Client: The target is a CopY family transcriptional regulator from Actinomycetes.

Target sequence: MLSALGRAPGPVTAGWVQEHLGAELAYTTVMTILTRLQAKGAVTRERQGRCFVWLAVSDEAGLAALRMRRVLEGETDRGAVLARFVTGLSAGDETLLRGLMAAADPEQEA

Starting minibinder: SEPDYDRLLEQYFGYAEQQARNMLVIDDNPGLDPAVVAAKVAEVERRLDELFAVIAILQGQERPDPAIMALAERKLGAFRDAVNANDRYLRENA

Consultant: All structures and binding effects discussed here are computed, not measured in a laboratory.

Client: Is a binder with arginine in place of Glu2 and leucine in place of Asp27 predicted to bind more strongly?

Consultant: No, it is predicted to bind more weakly. In helix 1, Glu2 forms a salt bridge with target Arg50, while Asp27 has no stable contact. Arginine could repel Arg50, but the variant cannot be placed reliably, and neither substitution is isolated.

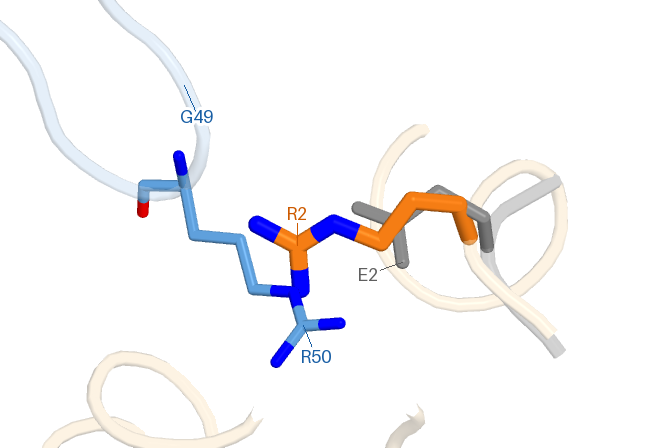
Arginine (orange) in place of Glu2 (gray), overlaid on the earlier pose, with target Gly49 and Arg50 in blue. Only one of the repeated predictions is pictured each time, with dashes for its possible hydrogen bonds; the text counts only contacts that most of the models share.

Client: What is the expected outcome of glutamine in place of Tyr5 and tryptophan in place of Glu17?

Consultant: Probably diminished binding. Tyr5 lies against target Arg50 and hydrogen-bonds to its backbone, while Glu17 pairs with target Arg45. Losing the ring or the charge could matter, though the new arrangement is uncertain.

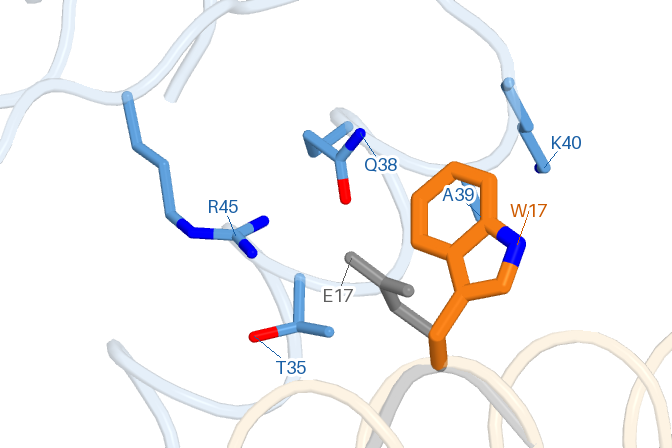
Tryptophan in place of Glu17, overlaid on the earlier pose near target Thr35, Gln38 and Arg45.

Client: Do aspartate in place of Glu2 and arginine in place of Leu48 impair binding?

Consultant: Yes, predicted binding is impaired. The acid paired with target Arg50 becomes shorter, and a helix 2 leucine resting on target Thr28 becomes long and charged. Either could hurt, and no dependable pose emerges.

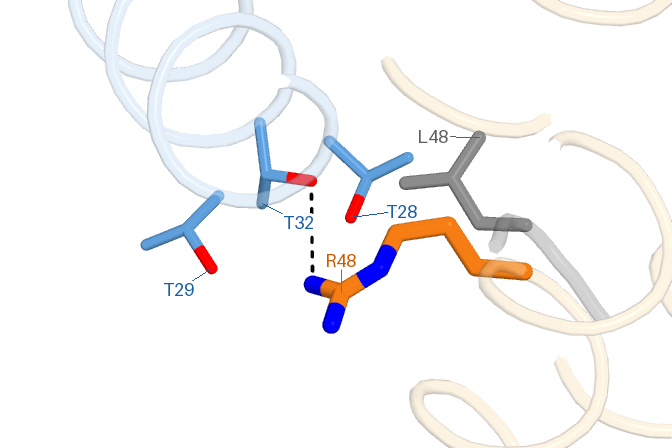
Arginine in place of Leu48, with target Thr28, Thr29 and Thr32.

Client: Is aspartate in place of Glu2 with histidine in place of Glu17 likely to gain or lose affinity?

Consultant: It is expected to lose affinity. The two glutamates bridge to target Arg50 and Arg45, respectively. Both links may suffer, but the new contacts are unresolved.

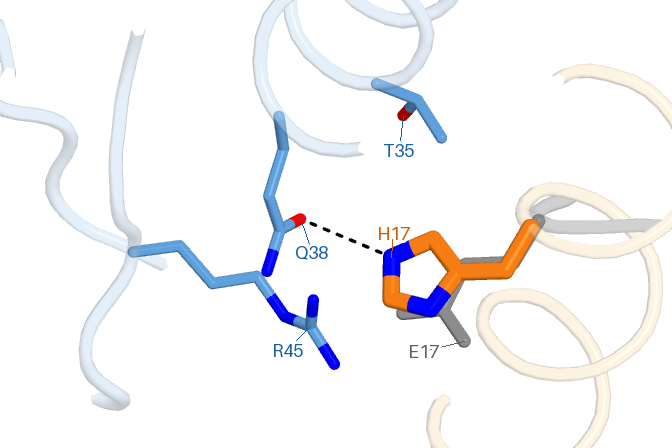
Histidine in place of Glu17, with target Thr35, Gln38 and Arg45.

Client: Should phenylalanine in place of Leu58 be considered a gain-of-binding substitution?

Consultant: No, it loses predicted binding. Leu58, in helix 2, hydrogen-bonds to target Arg50 through its backbone, which phenylalanine could also do. The contacts do not explain the loss, and the variant's placement is uncertain.

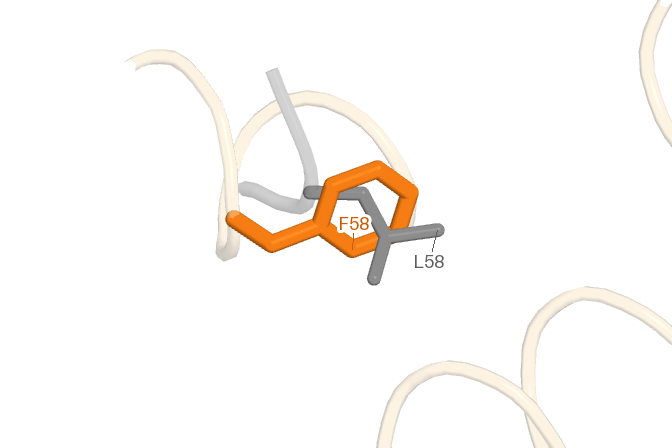
Phenylalanine in place of Leu58, overlaid on the earlier pose.

Client: Is the variant with lysine in place of Arg63 predicted to bind more strongly?

Consultant: No, predicted binding appears comparable. Either residue at this loop position only grazes target Arg50, so little seems at stake.

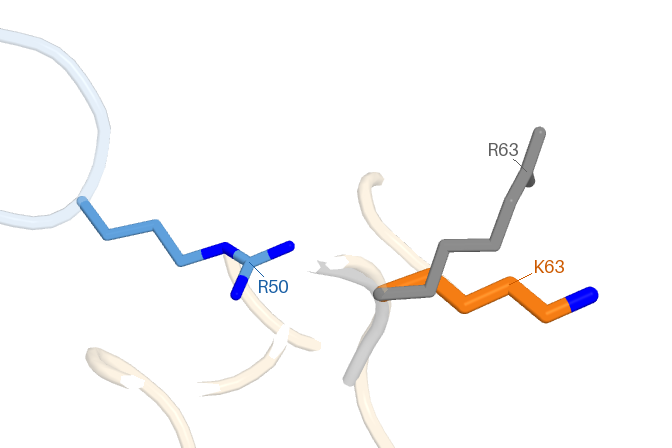
Lysine in place of Arg63, with target Arg50.

Client: What is the expected outcome of glutamate in place of both Arg63 and Ala78?

Consultant: Probably unchanged binding. Even with its charge reversed, position 63 hardly meets target Arg50. Position 78, in helix 3, has no lasting target contact either way.

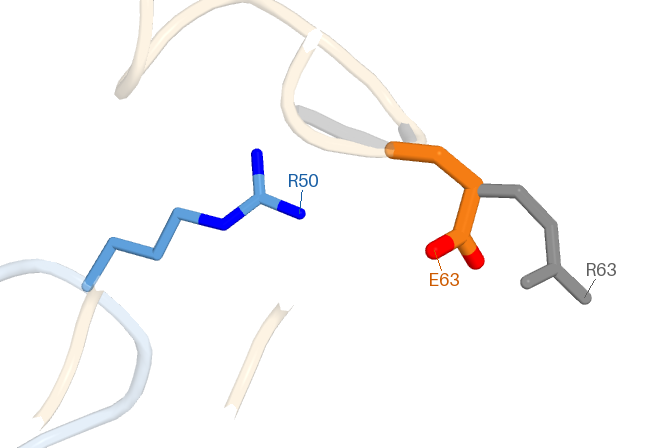
Glutamate in place of Arg63, with target Arg50.

Client: Does alanine in place of Leu9 impair binding?

Consultant: Yes, computed binding is impaired. Leu9, in helix 1, sits against target Phe52. Alanine is plausibly too small to cover that ring, although there is no reliable pose to confirm this.

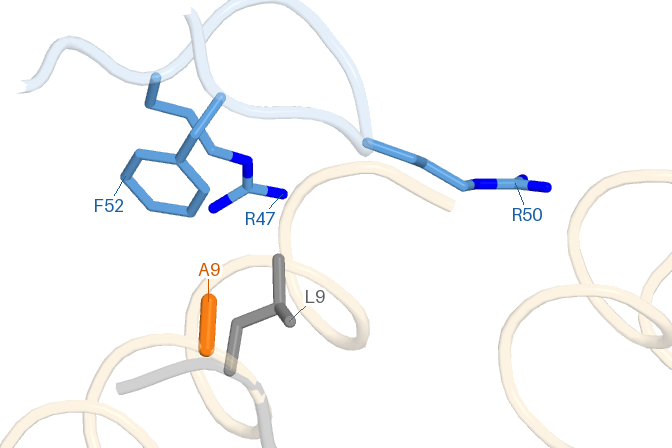
Alanine in place of Leu9, overlaid on the earlier pose near target Arg47, Arg50 and Phe52.

Client: Assess whether aspartate in place of Glu2, alone, is likely to gain or lose affinity.

Consultant: It is predicted to lose affinity. The new pose is uncertain, but aspartate keeps the charge and is one carbon shorter, suggesting that the bridge to target Arg50 needs reach. This substitution alone could account for both earlier losses that include it.

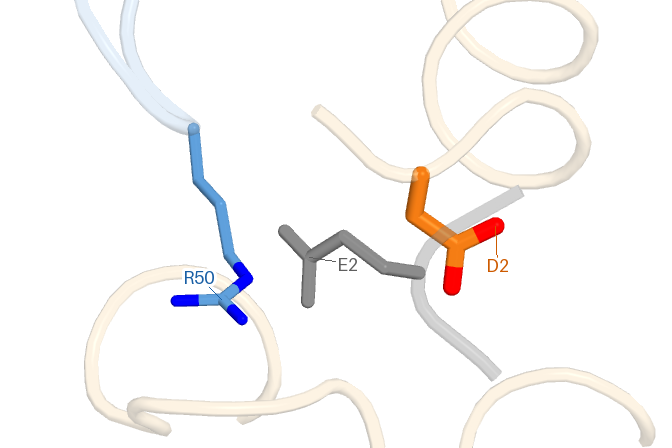
Aspartate in place of Glu2, with target Arg50.

Client: Should aspartate in place of Leu24 be considered a gain-of-binding substitution?

Consultant: Yes, the predicted gain is large. Leu24, in helix 1, only brushes target Lys40, whereas aspartate forms a salt bridge with target Arg36. An acid apparently suits this basic patch much better than an underused hydrophobic group. This variant replaces the starting design as the current lead.

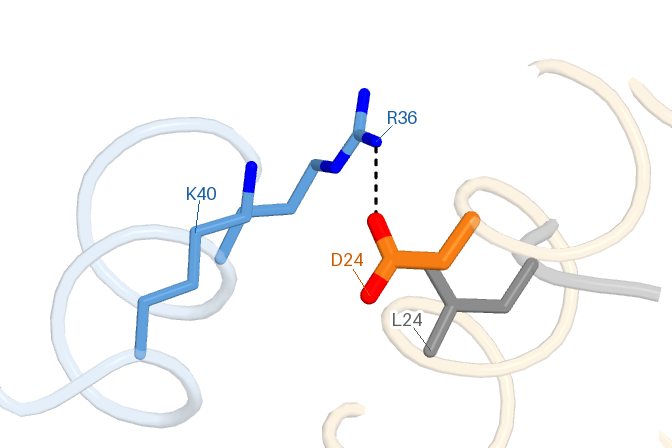
Aspartate in place of Leu24, with target Arg36 and Lys40.

Client: With valine in place of Ala16 and glycine in place of Leu48, is the current lead predicted to bind more strongly?

Consultant: Yes, modelled binding is stronger. Ala16 scarcely reaches target Thr35, while the larger valine fits against target Met31 and Thr35. Glycine gives up most of leucine's contact with target Thr28.

Elsewhere, binder Glu17 and Ala20 gain contact with target Thr35, and binder Glu45 with target Ala26. Binder Leu9, Phe13 and Phe52 lose contact with target Arg47, Trp54 and Met31, respectively. Adding bulk on one helix and removing it from the other may let the binder settle differently, but neither substitution can be credited alone. Both carry forward.

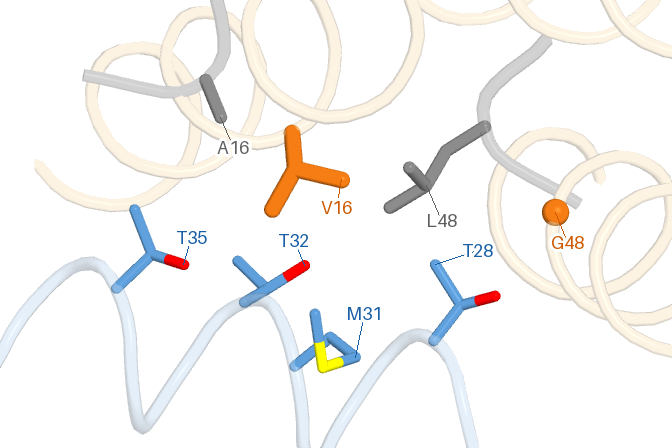
Valine in place of Ala16 and glycine in place of Leu48, with target Thr28, Met31, Thr32 and Thr35.

Client: What is the expected outcome of histidine in place of Met23 and arginine in place of Glu45?

Consultant: Probably unchanged binding. Histidine keeps methionine's contact with target Arg36 and adds target Thr32. In helix 2, arginine still meets target Ala26 but lacks glutamate's hydrogen bond to target Thr29, and binder Asp49 loses its contacts with target Tyr27. Gains and losses may cancel, and neither substitution is kept.

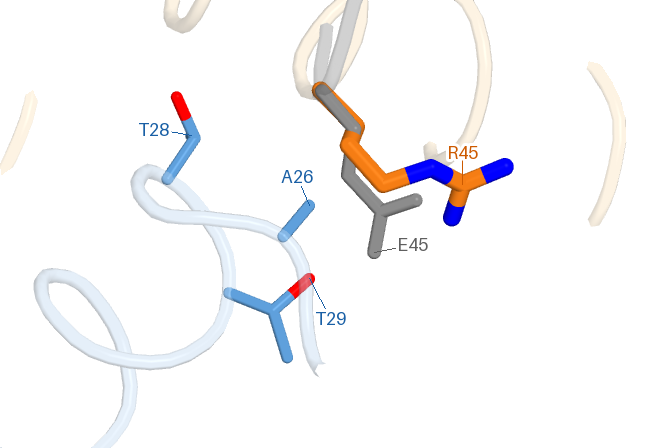
Arginine in place of Glu45, with target Ala26, Thr28 and Thr29.

Client: Do aspartate in place of Tyr5 and glutamate in place of Met23 impair binding?

Consultant: Yes, binding is predicted to suffer. Position 5 trades its packing and hydrogen bond at target Arg50 for a salt bridge, while position 23 keeps target Arg36 and adds target Thr32.

Binder Asp6 switches from target Arg47 to Arg50, binder Glu10 takes up Arg47, and binder Glu2 loses its bridge. Binder Leu9 shifts from target Phe52 to Arg50. The new charge pairs seemingly fail to replace the original arrangement, so the current lead stays.

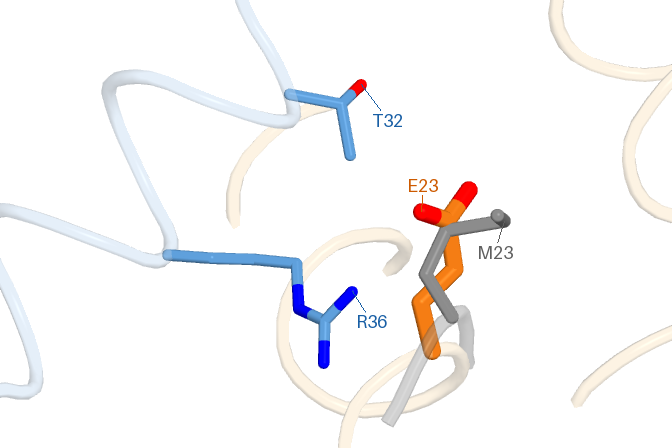
Glutamate in place of Met23, with target Thr32 and Arg36.

Client: Is lysine in place of Glu45 with aspartate in place of Pro64 likely to gain or lose affinity?

Consultant: Likely neither; predicted affinity holds. Lysine retains target Ala26 but drops the hydrogen bond to target Thr29. In the loop, aspartate exchanges proline's packing against target Arg50 for a salt bridge. Binder Glu2 gains a bridge to target Arg47, but binder Glu17 loses its bridge to target Arg45, and binder Glu62 its backbone bond to Arg50. The trade looks even and is not kept.

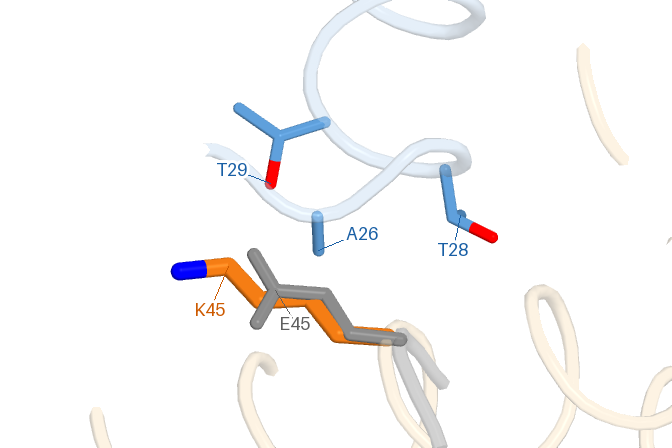
Lysine in place of Glu45, with target Ala26, Thr28 and Thr29.

Client: Should methionine in place of Leu9 with histidine in place of binder Phe52 be considered a gain-of-binding variant?

Consultant: Yes, it gains predicted binding. Methionine rests on target Phe52 and histidine on target Tyr27, just as their predecessors do, while binder Glu17 loses its bridge to target Arg45. These contacts do not explain the gain, though a flexible chain or a more polar ring might fit better. Both substitutions join the current lead.

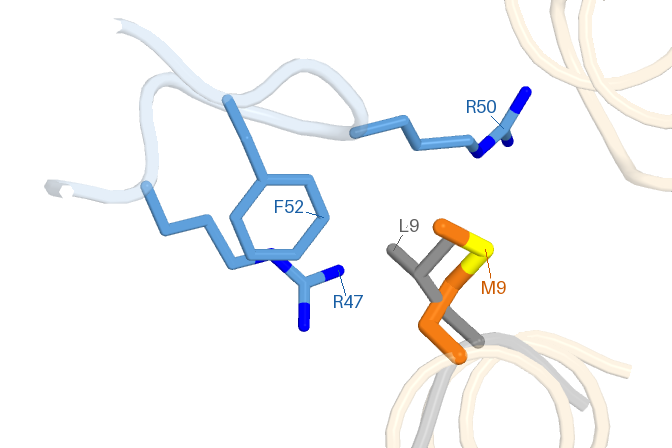
Methionine in place of Leu9, with target Arg47, Arg50 and Phe52.

Client: Is the variant with isoleucine in place of Met23 and arginine in place of His52 predicted to bind more strongly?

Consultant: No, the prediction is comparable. Position 23 still leans on target Arg36 and position 52 on target Tyr27, suggesting some tolerance at both. The current lead stands.

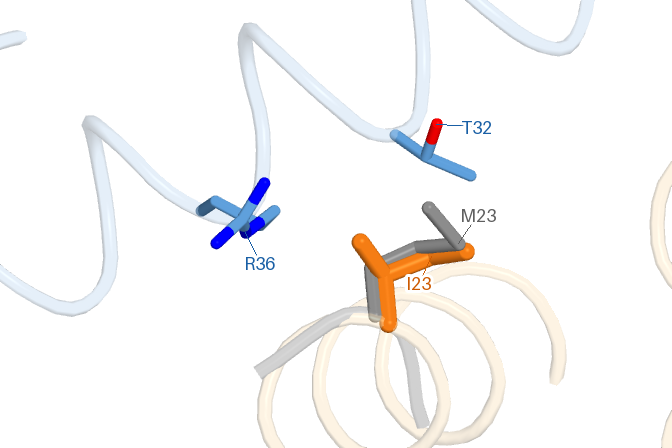
Isoleucine in place of Met23, with target Thr32 and Arg36.

Client: Which design is best overall?

Consultant: The one carrying Met9, Val16, Asp24, Gly48 and His52. Its predicted binding is far better than the starting design's, and its interface is modelled with confidence.

Final sequence: SEPDYDRLMEQYFGYVEQQARNMDVIDDNPGLDPAVVAAKVAEVERRGDELHAVIAILQGQERPDPAIMALAERKLGAFRDAVNANDRYLRENA

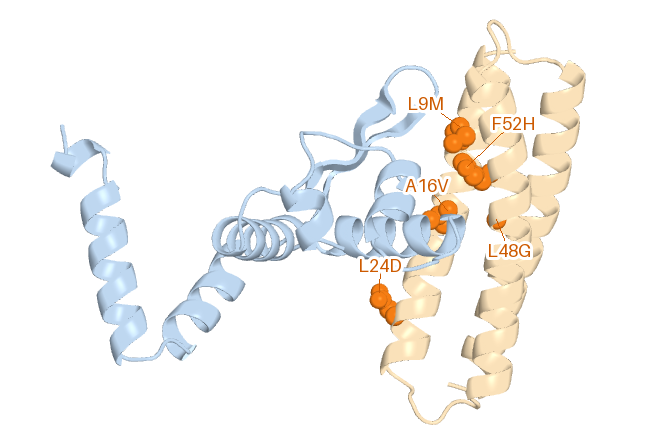
The final complex, with the target pale blue, the binder pale orange and side chains that differ from the start as orange spheres.

Client: What does this target want from a binder?

Consultant: The predictions favor acids facing its arginines: binder Glu2 at target Arg50, Asp6 at target Arg47, and Asp24 and Asp27 at target Arg36. Asp24 gives the clearest single gain.

Between those sites, they favor nonpolar packing from helix 1: Met9 and Phe13 against target Phe52, and Tyr12, Phe13 and Val16 against target Met31. On helix 2, Glu45 and Asp49 hydrogen-bond to target Thr29 and Thr28, and binder His52 meets target Tyr27. Binder Val16 with Gly48, and Met9 with His52, are supported only as pairs. Target Arg50 is also held by binder Tyr5, Gln59 and Pro64 and by the backbone at positions 58, 61 and 62.

Binder positions 23, 45 and 63 appear tolerant. The predictions disfavor a shorter acid at 2, alanine at 9 and phenylalanine at 58. Less certainly, because other substitutions accompany them, they also disfavor a positive charge at 2 and the loss of Tyr5.